Biochemist: The target is the epsilon chain of bacterial ATP synthase: MSKIHIKVIQPTQIRIDKEYDHVIVPGVDGDFGISFDHTPFITKIRTGVLQLFQNNICEEYAIHDGFVTVENNVIKIVCDTIERKDEIDIVRAKASKERAEKRLKSSKENINFRRAEASLKKALVRLELNSK

The starting design is a 93-residue minibinder: HMSREEKIEELKRRIEKAKAAIESVRESLREQKAKIRELEEELAEVEGEDSEEAERLRTLIRDHKRFYELIMEVLEKAKASLVRLKERLAAAQ

The two are predicted to dock like this:
């Protein structure tokens, strides 16, 4: 069996603990794929879509900030938030987008601007994933 | 097959990425520690008055402390990886 083991760990739970054929991770330097016998690897995850492939079926999750380690066919992802497509509340995501856009237009401080930008990226990924 | 010069340049790129990852992990650790302090302050405010809320907060604190330790493990792995990359670069030069 040429499967890889994925563990996605949040503060309060292990969200995913399952084997897959292939995974595409939204890394800070671009999306990258992980299959059986991938070399050891550690990187930061950007806000984006995590794709998990099993038996030609793709499961998609919106994931925000985190880290991935790959070693011995085990992929460990530590992140604060991750949401399956059917868990996304589209109304709240649109409201979050509008709030973030207002803050970006009015922000005068780097820290507030960066927080607003991160919130906007998170909202946009949620909306994009839900519209599929 | 990569040339020696291409291998050196890739090792240099991986080293810079590893350094950036280490700094990101350190920032995440600081954020998690601040979150734990915030939860501990909330617990102090309700302890003795709302036993259900106090127990919920104790569980959250325990969970975030365990998460902090997992991020510490990521930091240690990233630091070890950086050392190995620097050794490979030195050997290739």
């Amino acid at each position: 069996m040429s499967k890889i083991h994925i563990k996605v760990i949040q503060p309060t739970q292990i969200r995913i603990d399952k084997e897959y054929d292939h995974v595409i991770v939204p890394g800070v330097d671009g999306d990258f794929g992980i299959s059986f016998d991938h070399t050891p690897f550690i990187t930061k995850i950007r806000t984006g879509v995590l794709q998990l492939f099993q038996n030609n079926i793709c499961e998609e999750y919106a994931i925000h900030d985190g880290f991935v380690t790959v070693e011995n066919n085990v992929i460990k992802i530590v992140c604060d938030t991750i949401e399956r497509k059917d868990e996304i509340d589209i109304v709240r995501a649109k409201a979050s987008k509008e709030r973030a856009e207002k803050r970006l237009k009015s922000s005068k401080e780097n820290i507030n601007f960066r927080r607003a930008e991160a919130s906007l990226k998170k909202a946009l990924v949620r909306l994009e994933l839900n519209s599929k | 097959h990569m040339s020696r010069e291409e291998k050196i340049e890739e090792l240099k790129r991986r080293i810079e990425k590893a350094k950036a990852a280490i700094e990101s992990v350190r920032e995440s650790l600081r954020e998690q520690k601040a979150k734990i302090r915030e939860l501990e302050e909330e617990l102090a405010e309700v302890e003795g008055e709302d036993s259900e809320e106090a127990e919920r907060l104790r569980t959250l604190i325990r969970d975030h402390k365990r998460f902090y330790e997992l991020i510490m493990e990521v930091l240690e792995k990233a630091k070890a990886s950086l050392v190995r990359l620097k050794e490979r670069l030195a050997a290739a030069q």

How does it sit?

Structural biologist: Two helices lie against target strands and loops. The first sets Ser24, Val25 and Ser28 against target Phe67. On the second, the binder's own Phe67 contacts target Gln10, Pro11, Val78 and Cys79. Binder Lys17 and Lys77 form salt bridges with target Asp29 and Glu71, respectively. Every structure here is computed rather than measured, as is every gain, loss or neutral effect.

Biochemist: What happens with binder Lys17 to Arg and Ala78 to Gly, both in that starting design?

Structural biologist: Lys17 pairs with target Asp29, and Ala78 rests on target Ile42. Predicted affinity falls, and the variant has no reliable placement. Arginine keeps the charge, while glycine may loosen the helix, but neither edit is isolated.

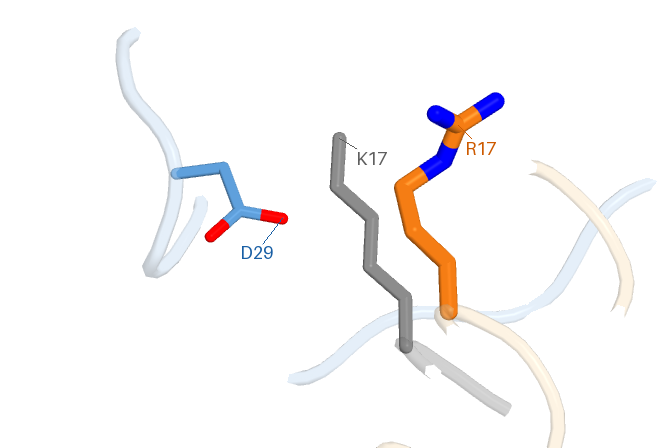
Lys17 to Arg beside target Asp29, with the old side chain gray, the new one orange and target residues blue. Here and below, any dashes link polar atoms that lie close in one sampled model; the description keeps to bonds found in a majority of the models.

Biochemist: And binder Phe67 to Ile?

Structural biologist: The ring nestles among target Gln10, Pro11, Val78 and Cys79. The predicted loss is large, leaving the binding mode uncertain. A shorter, branched side chain probably cannot span that patch.

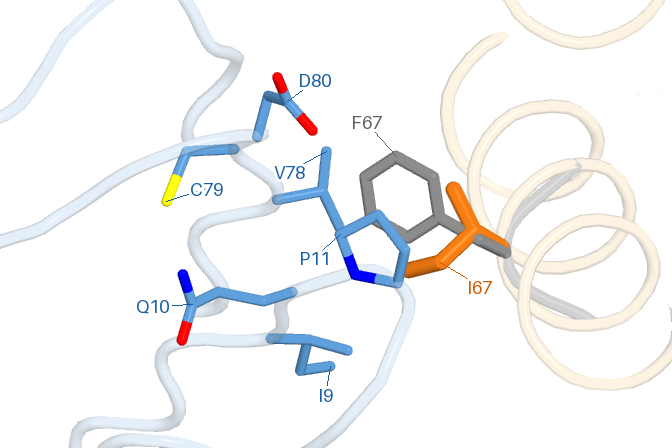
Binder Phe67 to Ile, overlaid on the parent pose, with target Gln10, Pro11, Val78 and Cys79.

Biochemist: What about Val25 to Met on the first helix?

Structural biologist: Val25 leans on target Phe67. Predicted affinity falls sharply, with no dependable docking. Methionine's extra length may crowd a spot suited to something compact.

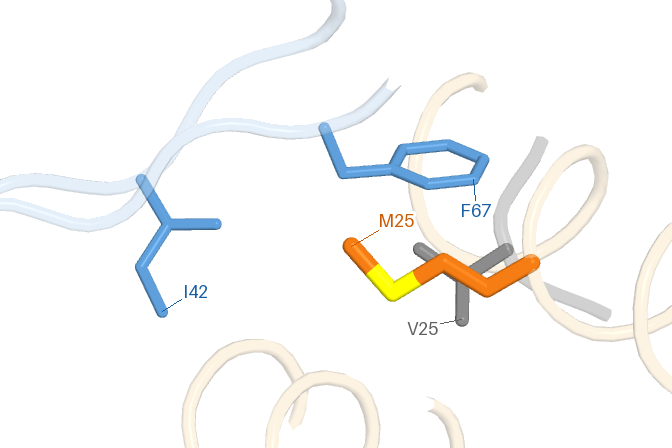
Val25 to Met near target Ile42 and Phe67.

Biochemist: Suppose its neighbors change, Ser24 to Asn and Ser28 to Ala?

Structural biologist: Both serines touch target Phe67, and Ser24 also reaches target Lys44. The predicted effect is strongly negative, and the binder's position becomes doubtful. Added bulk at 24 or the missing hydroxyl at 28 could contribute.

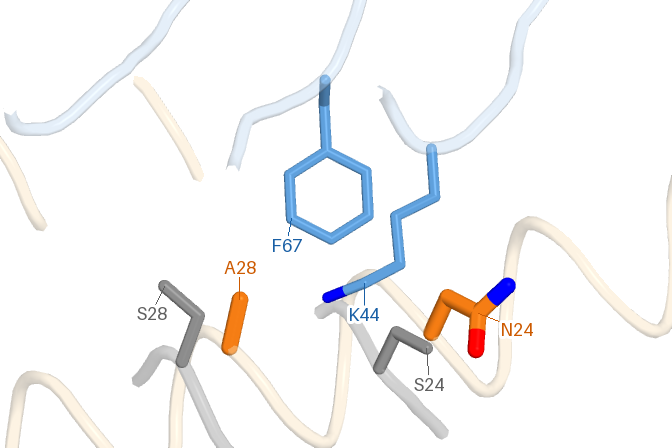
Ser24 to Asn and Ser28 to Ala, with target Lys44 and Phe67.

Biochemist: How does binder Glu31 to Lys fare?

Structural biologist: Glu31, on the first helix, has no lasting contact with the target. Predicted affinity rises, and this variant becomes the parent sequence. Lys31 has no lasting contact either, so direct interactions do not explain the gain.

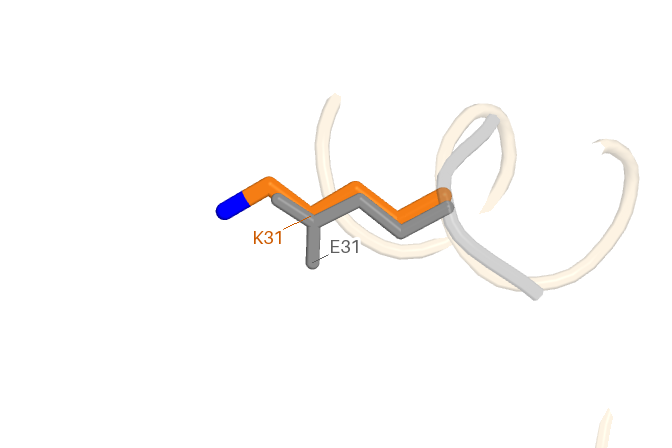
Glu31 to Lys, with no target residue close enough to draw.

Biochemist: With Lys31 in place, what does Leu60 to Ile do?

Structural biologist: Leu60, on the second helix, just grazes target Thr12. There is a predicted loss. Ile60 gives up that touch, and branching close to the backbone may also suit the helix less well.

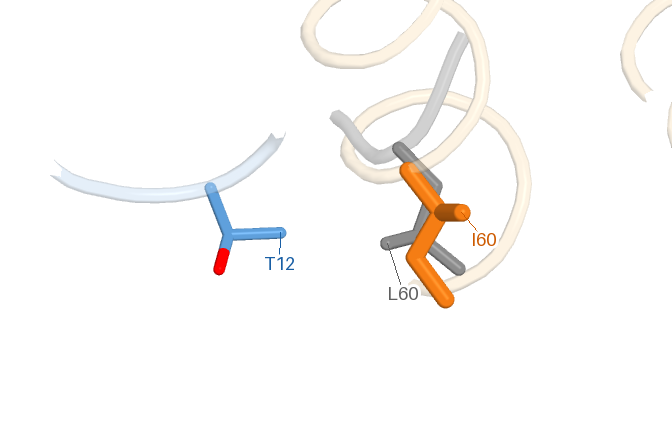
Leu60 to Ile near target Thr12.

Biochemist: Further along that helix, what of Leu70 to Glu with Val74 to Leu?

Structural biologist: Leu70 lies against target Ile9, and Val74 against target Phe67 and Thr69. Predicted affinity is essentially unchanged, so the parent sequence stays. Glu70 keeps the Ile9 contact and, along with binder Glu73, forms a salt bridge to target Lys76. Leu74 meets target Ile42, Thr69 and Val78. The new pairings may only offset the cost of putting a charge beside nonpolar surface.

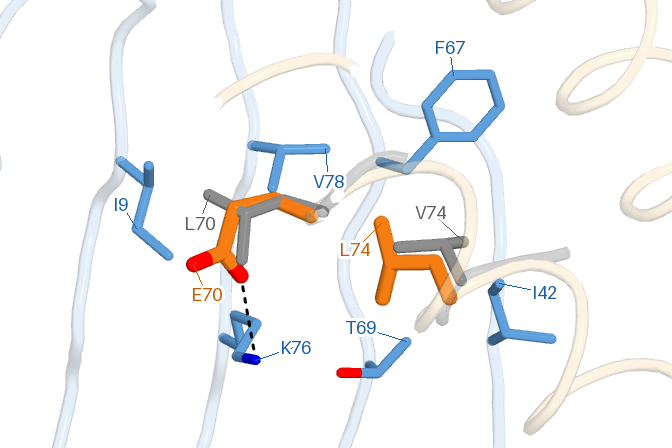
Leu70 to Glu and Val74 to Leu, with target Ile9, Ile42, Phe67, Thr69, Lys76 and Val78.

Biochemist: And binder Ala21 to Val together with Val74 to Arg?

Structural biologist: Ala21, on the first helix, only brushes target Phe67, while Val74 sits on that ring and target Thr69. A large predicted loss follows, with no trustworthy arrangement. Arginine may be ill suited to a largely nonpolar site near target Lys76, though the valine could share responsibility.

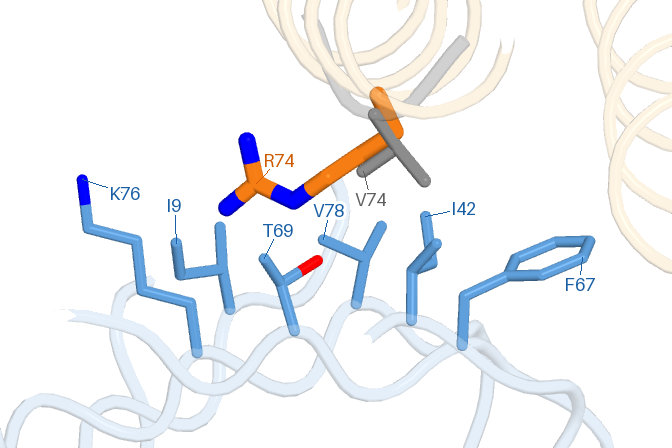
Val74 to Arg among target Ile9, Ile42, Phe67, Thr69, Lys76 and Val78.

Biochemist: What if Ala21 to Gln comes with binder Phe67 to Asn?

Structural biologist: The alanine skims the target's Phe67, and the binder's ring covers the patch around target Pro11 and Val78. Predicted affinity falls steeply, and the docking is unresolved. Losing the ring could be enough, given the isoleucine variant, so this says little about Gln21.

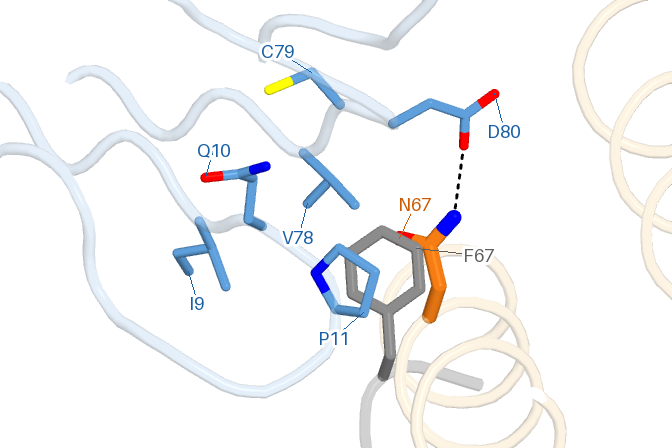
Binder Phe67 to Asn, with target Gln10, Pro11, Val78 and Cys79.

Biochemist: What does Val74 to Leu do alone?

Structural biologist: It replaces the valine touching target Phe67 and Thr69. The predicted effect is neutral, and the edit is not kept. Leucine holds both contacts. Elsewhere, binder Ala21 and Ile71 reach target Ile42 and Val78, respectively, while binder Phe67 trades target Cys79 for Ile9. The interface seems to absorb the extra carbon by shifting.

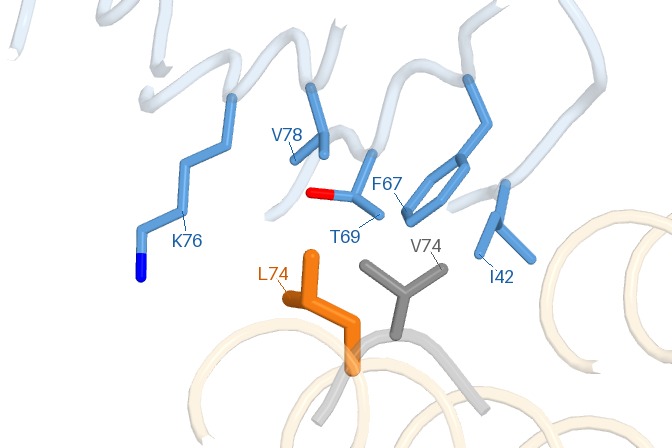
Val74 to Leu, with target Ile42, Phe67, Thr69, Lys76 and Val78.

Biochemist: And Val74 to Ala?

Structural biologist: That shortens the same side chain facing target Phe67 and Thr69. Here the predicted effect is negative. Ala74 retains only the ring contact, and binder Ser24 and Ser28 lose theirs. New contacts appear, including a salt bridge from Lys31 to target Asp65, but alanine probably leaves the site underfilled.

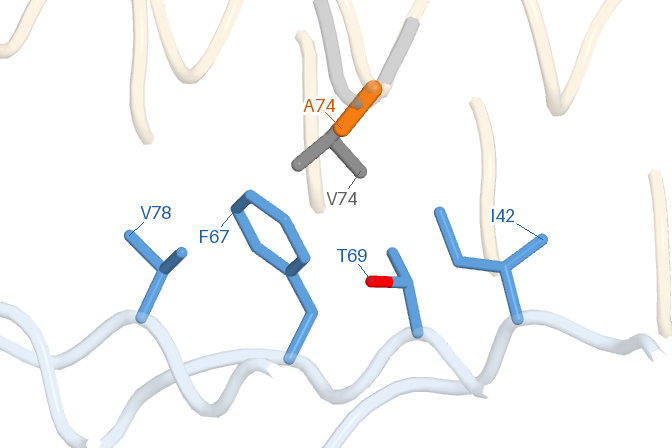
Val74 to Ala, with target Ile42, Phe67, Thr69 and Val78.

Biochemist: On the first helix, how about Lys17 to Val and Ser24 to Ala?

Structural biologist: In the parent sequence, Lys17 pairs with target Asp29 and Ser24 touches target Phe67. The pair brings a heavy predicted loss. Val17 merely grazes target Ile42, which binder Ala21 now contacts, and Ala24 meets target Lys44 instead of the ring. The missing salt bridge is a plausible cause, but the edits cannot be separated.

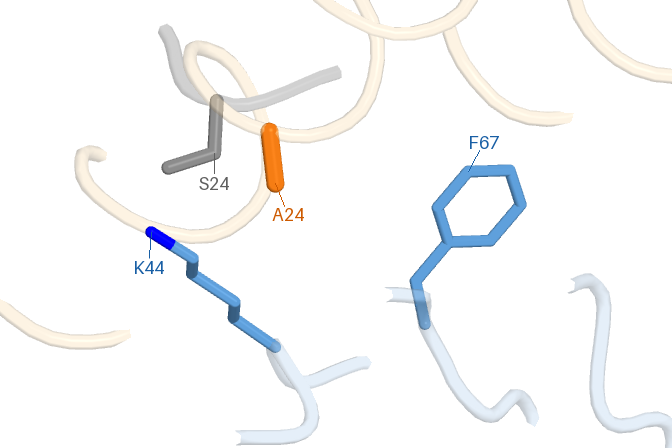
Ser24 to Ala beside target Lys44 and Phe67.

Biochemist: What comes of binder Glu73 to Tyr with Lys77 to Leu?

Structural biologist: Glu73 has no steady partner. Lys77 pairs with target Glu71, though it also lies near the like charge of target Lys76. Predicted affinity falls. Tyr73 hardly reaches Glu71, Leu77 settles on target Thr69, and binder Leu70 picks up target Val78. That packing may not repay the lost salt bridge.

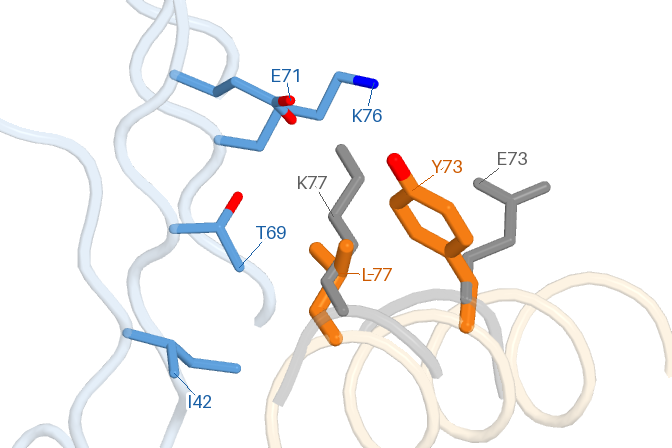
Glu73 to Tyr and Lys77 to Leu, with target Ile42, Thr69, Glu71 and Lys76.

Biochemist: And binder Phe67 to Glu?

Structural biologist: This removes the ring from target Gln10, Pro11, Val78 and Cys79. The predicted effect is severely negative, with no credible placement. As with isoleucine and asparagine, the broad aromatic face is gone, and a charge beside nonpolar residues and target Asp80 probably adds a penalty.

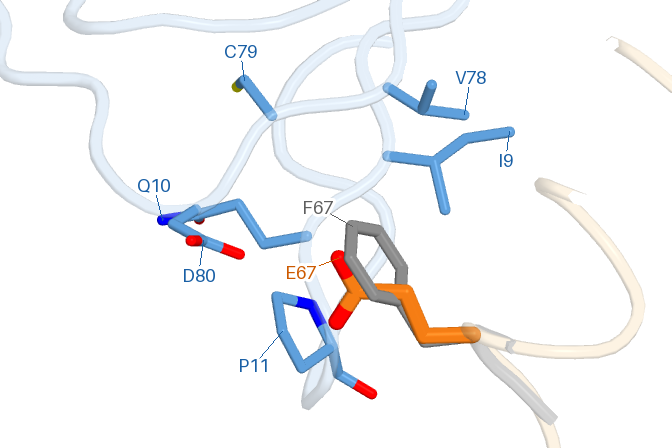
Binder Phe67 to Glu, overlaid on the parent pose, with target Gln10, Pro11, Val78, Cys79 and Asp80.

Biochemist: How does Ser24 to Asn behave by itself?

Structural biologist: The serine rests against target Phe67. The result is a predicted loss, milder than when Ser28 to Ala accompanies it in the starting design. Asn24 touches both target Lys44 and Phe67, so the contacts offer no clear explanation.

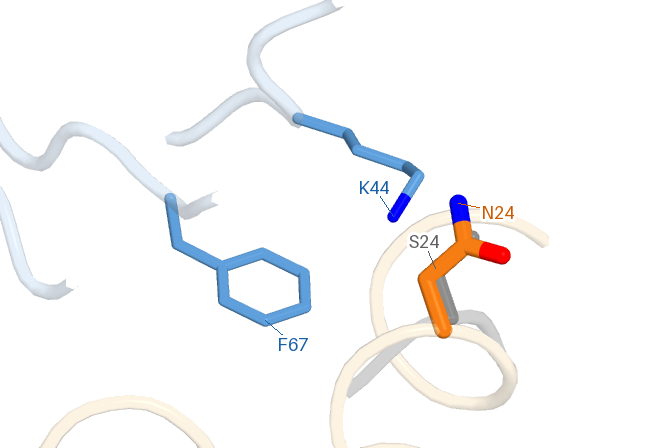
Ser24 to Asn beside target Lys44 and Phe67.

Biochemist: What about Ala21 to Leu with Ser24 to Asp?

Structural biologist: Both face target Phe67, the alanine only just touching it. There is a large predicted gain, and this variant becomes the parent sequence. Leu21 reaches target Ile42, Thr43, Lys44 and Phe67, plausibly filling space that alanine leaves empty. Asp24 contacts Lys44 and Phe67 as asparagine does. Its charge may suit the lysine better, although no salt bridge is seen. Neither edit can be credited alone.

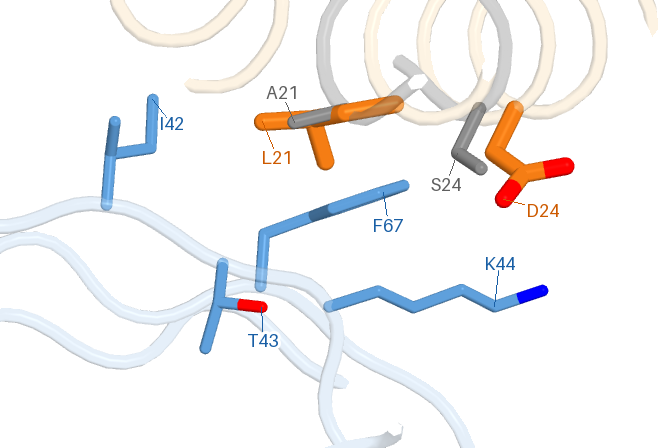
Ala21 to Leu and Ser24 to Asp, with target Ile42, Thr43, Lys44 and Phe67.

Biochemist: Which design is best overall?

Structural biologist: That one, carrying Ala21 to Leu, Ser24 to Asp and Glu31 to Lys. Its interface is confidently modelled, and its predicted affinity is far above the starting design's.

Its sequence is: HMSREEKIEELKRRIEKAKALIEDVRESLRKQKAKIRELEEELAEVEGEDSEEAERLRTLIRDHKRFYELIMEVLEKAKASLVRLKERLAAAQ

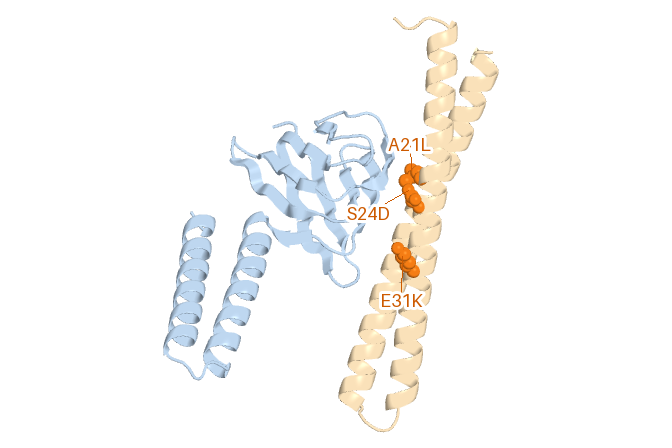
The final complex, target pale blue and binder pale orange, with side chains that differ from the start as orange spheres.

Biochemist: So what does this target want from a binder?

Structural biologist: The predictions favor an aromatic ring at binder position 67, over target Pro11 and Val78. Around the target's own Phe67, they favor Leu21 together with Asp24, a compact valine at 25, and valine or leucine at 74. They support keeping Lys17 and Lys77 opposite target Asp29 and Glu71, though that evidence comes from paired edits. Leu60 and Lys31 are also preferred, the latter for unclear reasons.

They disfavor removing the binder's ring, methionine at 25, asparagine at 24, isoleucine at 60, and alanine or possibly arginine at 74. Extra salt bridges do not guarantee a predicted gain.